Tuning a minibinder against a Parabacteroides phage integrase SAM-like domain

The target is a phage integrase SAM-like domain-containing protein from Parabacteroides.

Target sequence: MTQNIFVYMDFQVARKREAGKDSTADLYRVVRNRLYRFWKGASLQWTDITTAMVDDFGGSLRAEGLAVNTVNSYLSSFRALCHTALREGLPGPACDPFAGLHLKREE

Starting binder sequence: MSELEKMEEKLRAELEQMSKEELIELFMEMVEGMDPEYQEYEREKVEEMSKDDLIDLIIFIKIEIFLDEEEEQ

The two are predicted to dock like this:
């Protein structure tokens, strides 16, 4: 059964907040909300997360005026959420959509 | 000047008085809930940033969190 990733991200935000990791919960929540505005759909499935989708998301954040370092931190947070899902036995992205992504400073 | 711009200027002035090491620890609080290998990656990333770039990063994230909370009201 396919699960809506926005619901999973909301679950992770709540877990971090209950564990006393409020700053991480806040960071995950803003990333979740940015992703929601980007995606435009009611549901985001694990199969929707591809390298192209991740690149497009980062590009949309840059187009909204976010600096490269901020975009890289948001993408790193999303990567961490996806890897947590895999460790917990959820399907996760079919292939690592971050495999070609280097969180690097651009000049 | 807008209230957001005043908030940013005040926050920047406060952060500029901190050492880079103090700023790194402030940022590491934001990633404290991540798995250790991701925390380690984030620390290495910010240690290589200039102090000014790290201040910019912290400000952007804090302002985003503030704005996100206001929209929830």
């Amino acid at each position: 059964m396919t699960q809506n990733i926005f619901v999973y991200m909301d679950f992770q935000v709540a877990r971090k907040r209950e564990a006393g990791k409020d700053s991480t919960a806040d960071l995950y929540r803003v990333v979740r909300n940015r992703l929601y505005r980007f995606w435009k759909g009611a549901s985001l499935q694990w199969t929707d997360i591809t390298t192209a989708m991740v690149d497009d998301f980062g590009g949309s954040l840059r187009a909204e005026g976010l600096a490269v370092n901020t975009v890289n931190s948001y993408l790193s947070s999303f990567r961490a959420l996806c890897h947590t899902a895999l460790r917990e036995g959820l399907p996760g992205p079919a292939c690592d959509p971050f495999a070609g992504l280097h969180l690097k400073r651009e000049e | 000047m807008s209230e957001l711009e005043k908030m940013e200027e005040k926050l920047r002035a406060e952060l500029e008085q901190m050492s880079k090491e103090e700023l790194i620890e402030l940022f590491m609080e934001m990633v404290e809930g991540m798995d250790p290998e991701y925390q380690e990656y984030e620390r290495e990333k910010v240690e290589e940033m200039s102090k000014d770039d790290l201040i910019d990063l912290i400000i952007f994230i804090k302002i985003e969190i503030f704005l996100d909370e206001e929209e929830e009201q």

All structures here are predicted, and every statement about binding is inferred from them rather than measured.

The first step is M30L, in the binder's second helix. Met30 rests against the target's Ser23 and hydrogen bonds to Thr24 through its backbone. With M30L, the binder likely ranks above the starting design, so the change is kept. Leu30 still touches Ser23 and retains a backbone bond to Thr24, while the binder's distant Glu72 gains a salt bridge to the target's Arg29. The less flexible leucine may settle more easily, but the local contacts don't really explain the gain.

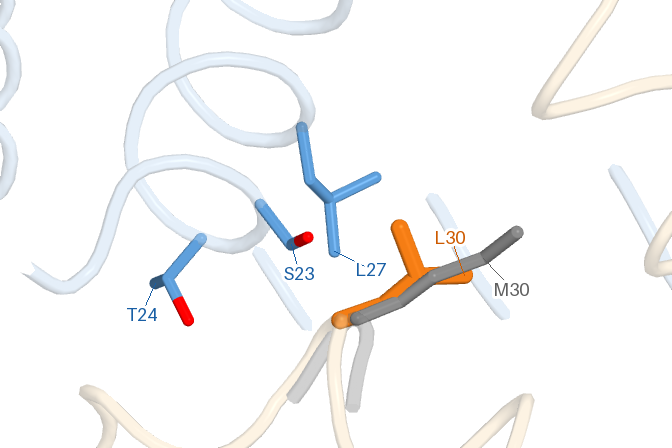
M30L, with the old side chain in gray, the new one in orange and the target's Ser23, Thr24 and Leu27 in blue. These views use one predicted model apiece and draw its polar contacts as dashes; the text follows the consensus of the predictions, so the two can differ.

The next step combines M34Y, L57F and E72W. The binder's Met34, in a loop, lies against the target's Tyr28 and Ser77. In its fourth helix, Leu57 touches the target's Thr70 and Glu72 pairs with Arg29. This variant is predicted to perform far worse than the best design so far. It has no reliable docked position, so there are no new contacts to read. Three larger aromatic side chains may crowd the interface, though none can be blamed individually.

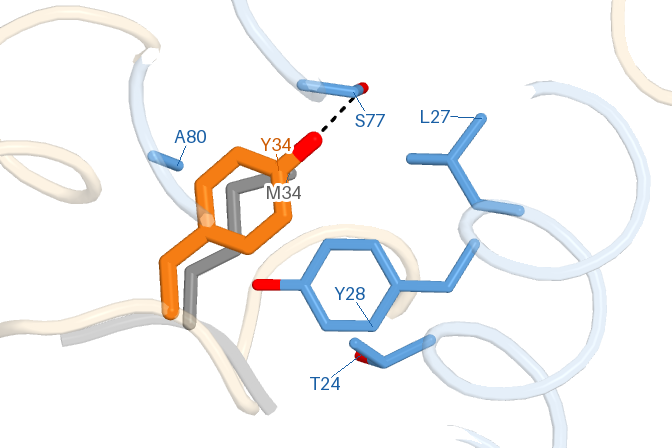
M34Y near the target's Thr24, Leu27, Tyr28, Ser77 and Ala80.

K45F changes a lysine in the binder's third helix that only grazes the target's Asn72, Ser73 and Ser76. The predicted affinity holds steady, and Lys45 stays. Phe45 lies against the target's Asn69, Asn72 and Ser73, but these small polar side chains probably offer a greasy ring little reward.

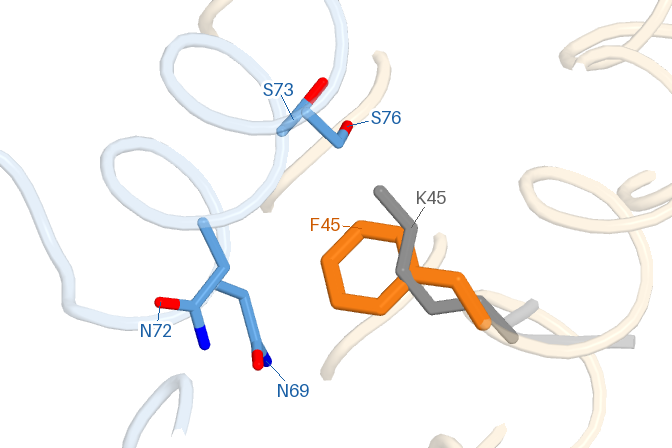
K45F beside the target's Asn69, Asn72, Ser73 and Ser76.

D68F replaces an aspartate in the binder's fourth helix that forms a salt bridge with the target's Arg29, hydrogen bonds to Asn33 and touches Val30. The resulting complex is likely far looser than with the best design so far. The variant cannot be placed on the target with confidence. Phenylalanine can make neither the salt bridge nor the hydrogen bond, and its bulk may be hard to fit too.

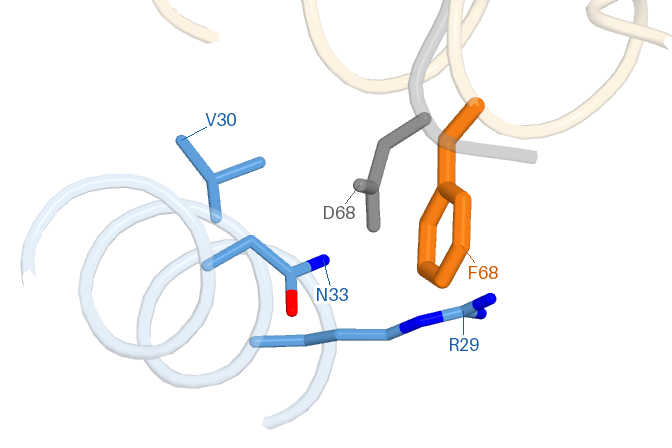
D68F laid onto the earlier design's pose, with the target's Arg29, Val30 and Asn33.

Now Y38H, L57F and E69L go in together. The binder's Tyr38 sits against the target's Arg79, Ala80 and His83, and hydrogen bonds to that histidine. Leu57 touches the target's Thr70, and Glu69 lies near the like-charged Asp26. The variant is expected to be a far worse binder than the best design so far, again with no dependable pose. L57F is shared with the earlier triple change, which makes it a suspect without isolating it.

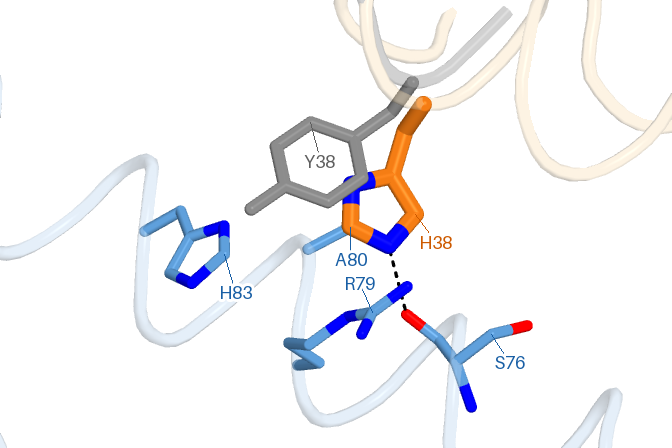
Y38H with the target's Ser76, Arg79, Ala80 and His83.

F60Q is in the binder's fourth helix, where Phe60 leans on the target's Leu66 and Thr70. With F60Q, the binder likely ranks above the best design so far, and the change is carried forward alongside M30L. Gln60 keeps both contacts and adds hydrogen bonds to Thr70 and the backbone of Ala67. Nearby, the binder's Glu64 shifts from the target's Val30 to Leu66, and Ile65 picks up Val30. The likely lesson is that this junction of loop and helix on the target has polar groups that an amide can satisfy and a phenyl ring cannot.

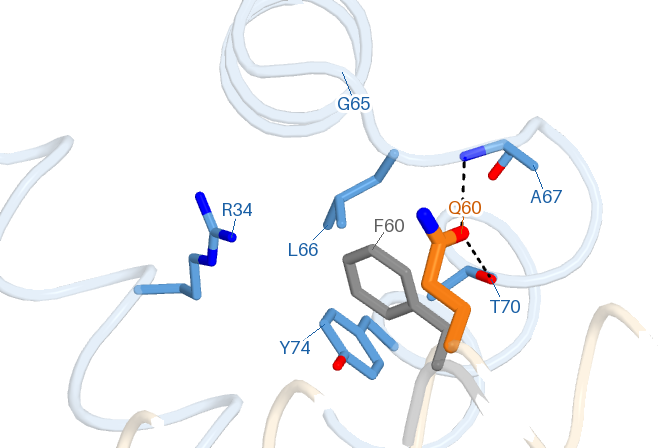
F60Q among the target's Arg34, Gly65, Leu66, Ala67, Thr70 and Tyr74.

The following step makes D35K, Y41S and D68R. The binder's Asp35 pairs with the target's Arg87, Tyr41 just brushes Ser76, and Asp68 engages Arg29, Val30 and Asn33. In the prediction, this variant performs far worse than the best design so far. No trustworthy pose emerges. Two acids facing arginines have become positive, so repulsion is a plausible cause, although the three effects can't be separated.

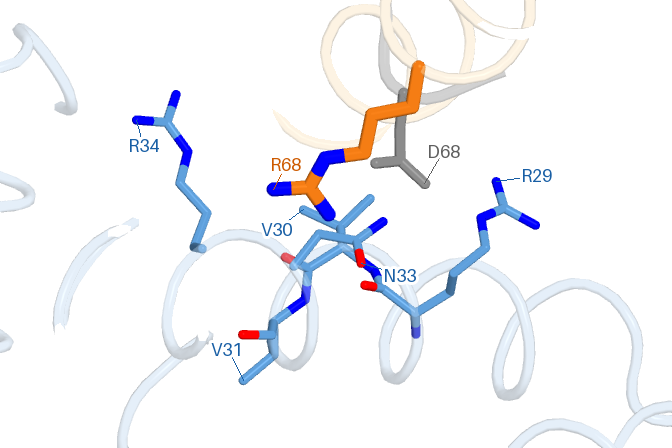
D68R laid onto the earlier design's pose, with the target's Arg29, Val30, Val31, Asn33 and Arg34.

I65K alters a residue in the binder's fourth helix that sits against the target's Asp26 and Val30. The predicted affinity declines sharply. Lys65 does form a salt bridge with Asp26, but it lets go of Val30. The binder's Gln60 also loses both hydrogen bonds, and Leu57 loses the target's Asn69. Isoleucine's hydrophobic shape probably helps seat this helix, and one new charge pair doesn't make up for it.

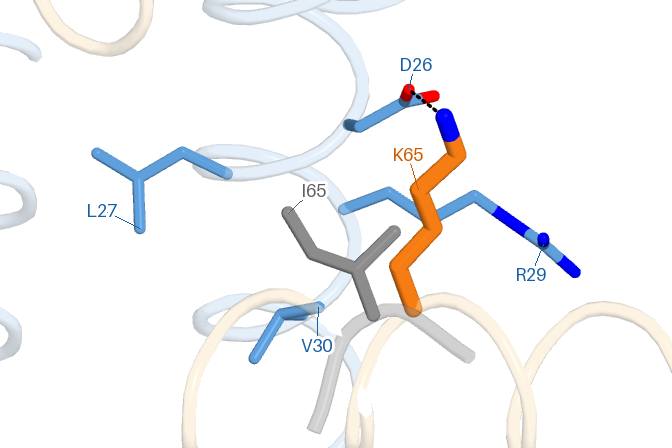
I65K next to the target's Asp26, Leu27, Arg29 and Val30.

L57Y changes the binder leucine that nestles against the target's Asn69 and Thr70. The complex is likely much looser than with the best design so far. Tyr57 keeps those neighbors, reaches the target's Ser73 and hydrogen bonds to it, so the contacts alone don't account for the drop. Both variants carrying L57F also fared badly, which suggests that an aromatic ring here disturbs either the fit or the binder's own packing.

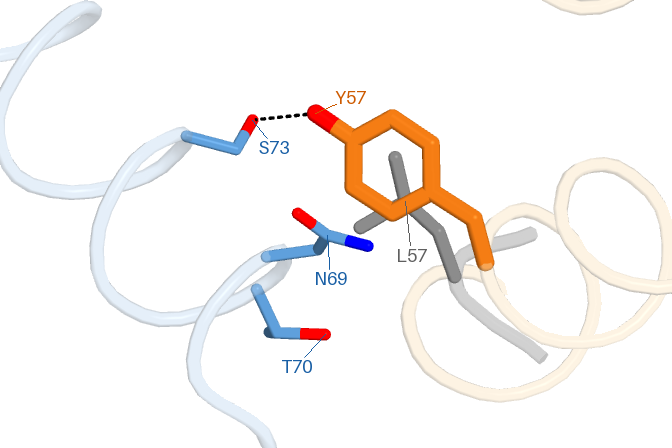
L57Y with the target's Asn69, Thr70 and Ser73.

Next come E29S, E64Q and D68Q. The binder's Glu29 hardly reaches the target's Ser23 and Thr24. Glu64 pairs with the target's Arg34, touches Leu66 and hydrogen bonds to Tyr74, while Asp68 holds Arg29 and Asn33. The variant is predicted to be a worse binder than the best design so far. Ser29 remains marginal. Gln64 hydrogen bonds to Arg34 but loses Tyr74, and Gln68 keeps its bond to Asn33. Both salt bridges are gone, so neutral amides seem an incomplete substitute for the acids, though no change is tested alone.

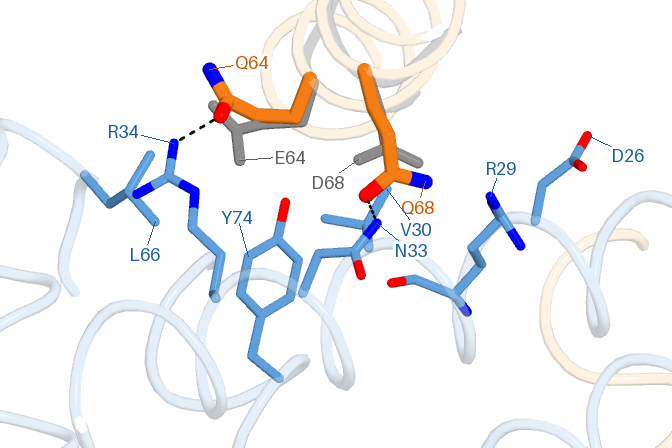
E64Q and D68Q facing the target's Asp26, Arg29, Val30, Asn33, Arg34, Leu66 and Tyr74.

E48G removes a side chain in the binder's third helix that has no consistent contact with the target. With E48G, the binder likely ranks alongside the best design so far, and Glu48 is retained. Gly48 makes no consistent contact either, so the position appears to contribute little.

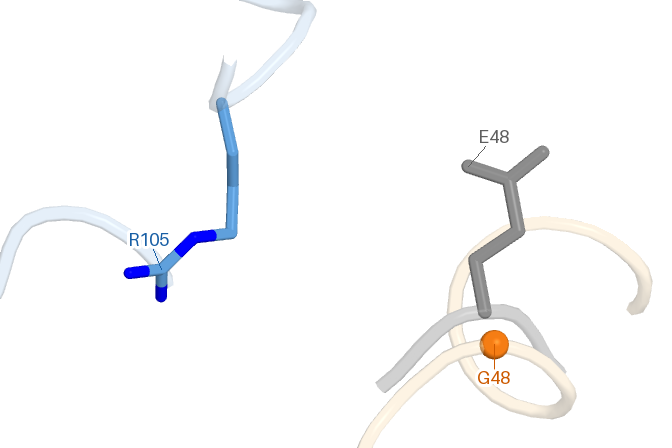
E48G with the target's Arg105.

E69L is now tried alone. In the current design, the binder's Glu69 sits close to the target's negative Asp26 and forms a salt bridge with Arg29. The variant is computed to perform on par with the best design so far and is not adopted. Leu69 only skims Asp26. Losing a repulsion and an attraction together may roughly cancel out. This also suggests that E69L was not the main problem in its earlier combination.

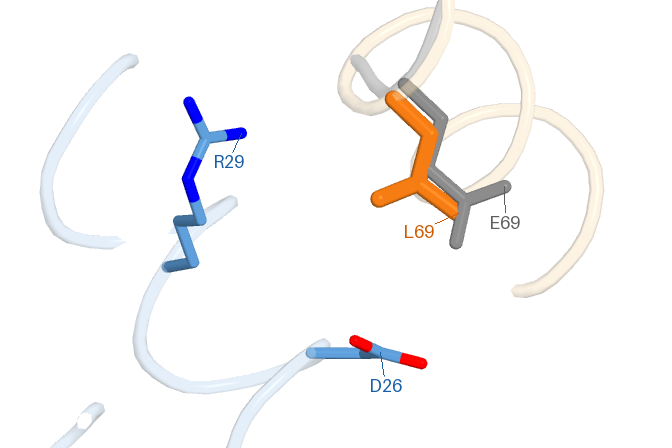
E69L beside the target's Asp26 and Arg29.

Another step brings E37T, E44D and I65T. The binder's Glu37 and Glu44, both in the third helix, have no lasting target contacts, while Ile65 touches the target's Asp26 and Val30. The predicted affinity declines steeply. Thr37 and Asp44 stay out of contact, Thr65 keeps both neighbors, and the binder's Glu64 slips from the target's Leu66 to Val30. A smaller, more polar residue at 65 may pack less well, consistent with I65K. However, threonine and aspartate also favor helices less than glutamate does, so the other changes could matter.

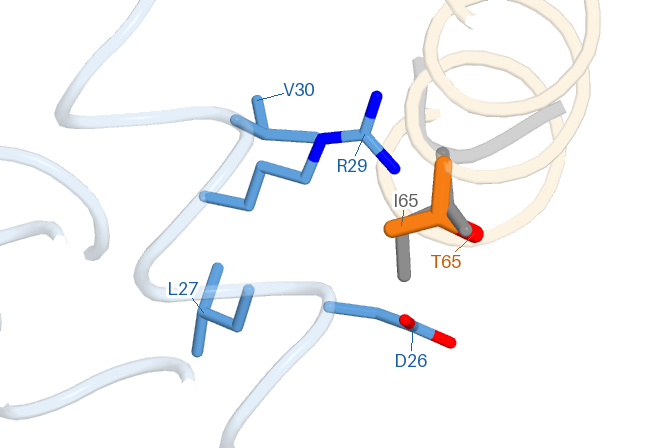
I65T with the target's Asp26, Leu27, Arg29 and Val30.

E29D, E32S and M34Q fall at the end of the binder's second helix and in the loop after it. Glu29 is barely in contact, and Glu32 pairs with the target's Lys21 and bonds to Thr24 through its backbone. Met34 lies against the target's Tyr28, Ser77 and Ala80. The complex is likely looser than with the best design so far. All three new residues make hydrogen bonds: Asp29 to Ser23, Ser32 to Thr24, and Gln34 to the backbone of Ser73. But the Lys21 salt bridge disappears, and Gln34 rests on Ser76 instead of methionine's partners. Lost hydrophobic packing is a reasonable but unproven explanation.

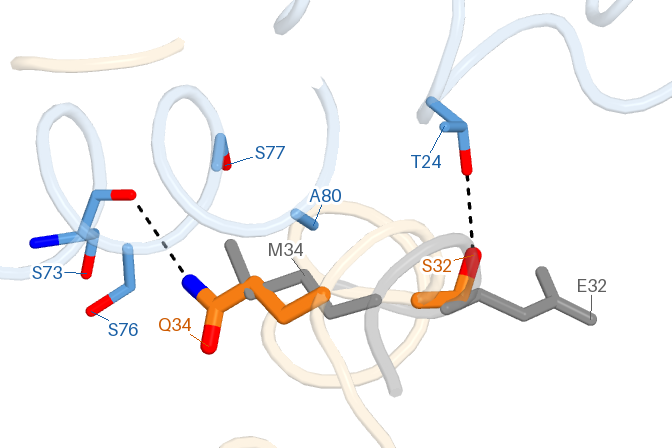
M34Q and E32S, with the old binder laid onto the new pose, near the target's Thr24, Ser73, Ser76, Ser77 and Ala80.

L30R revisits the binder's Leu30, which touches the target's Ser23 and makes a backbone bond to Thr24. This variant is expected to be a worse binder than the best design so far. Arg30 keeps both interactions, adds a hydrogen bond to the backbone of Ser23 and reaches Leu27, but the binder's Glu32 loses its backbone bond to Thr24. A long, charged side chain may unsettle this helix end, where leucine does better than either methionine or arginine.

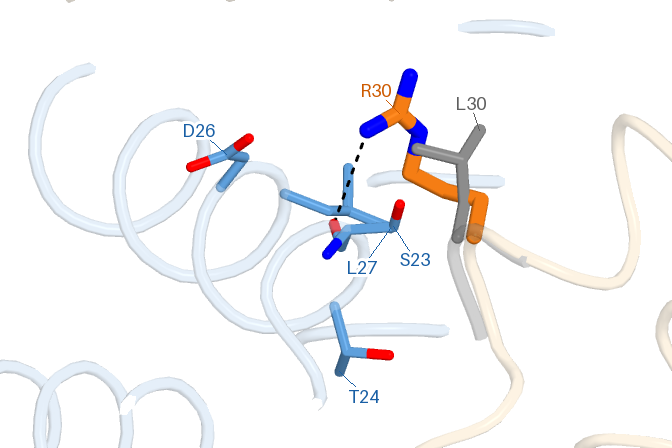
L30R alongside the target's Ser23, Thr24, Asp26 and Leu27.

Then E32R, Y38F and E69K are combined. The binder's Glu32 engages the target's Lys21 and Thr24, Tyr38 covers Arg79, Ala80 and His83 with a hydrogen bond to the histidine, and Glu69 sits between Asp26 and Arg29. With these changes, the binder likely ranks above the best design so far, and all three are kept. Arg32 gives up Lys21 but holds the backbone bond to Thr24. Phe38 keeps the ring's packing without the hydrogen bond. Lys69 trades the Arg29 pairing for a salt bridge with Asp26. Turning that repulsion into attraction is an appealing explanation, but the credit belongs to the set.

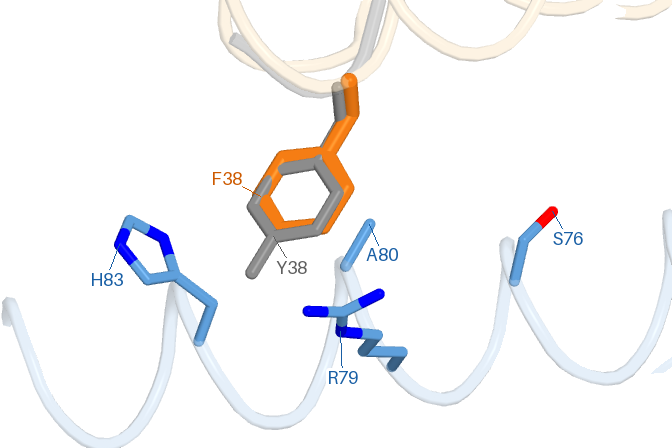
Y38F against the target's Ser76, Arg79, Ala80 and His83.

The best design overall carries M30L, E32R, Y38F, F60Q and E69K, and is predicted to bind far better than the starting design.

Final binder sequence: MSELEKMEEKLRAELEQMSKEELIELFMELVRGMDPEFQEYEREKVEEMSKDDLIDLIIQIKIEIFLDKEEEQ

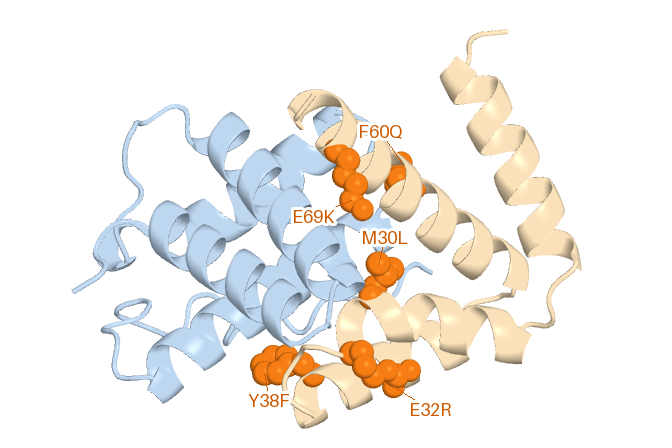
The whole final complex, with the target in pale blue, the binder in pale orange and the side chains that differ from the start as orange spheres.

For this target, the predictions favor acids facing its arginines: binder Asp68 at Arg29 most clearly, with Glu64 at Arg34 and Asp35 at Arg87 supported only by combined changes. They favor a glutamine at binder position 60 to hydrogen bond with the target's Ala67 and Thr70, and aliphatic side chains at Leu30, Leu57 and Ile65, against the target's Ser23, Thr70 and Val30 respectively. The best design also has Met34 on the target's Tyr28, Phe38 across Arg79, Ala80 and His83, Lys69 beside Asp26, and backbone bonds from binder positions 30, 32 and 33 to Thr24.

Binder positions 45 and 48 tolerate the changes tried. The predictions argue against aromatic rings at 57 or 68, positive charge at 30 or 65, and neutralizing or reversing the acids that face arginines. They also warn against judging a change by one added bond, since several variants gain a hydrogen bond or salt bridge and still rank lower.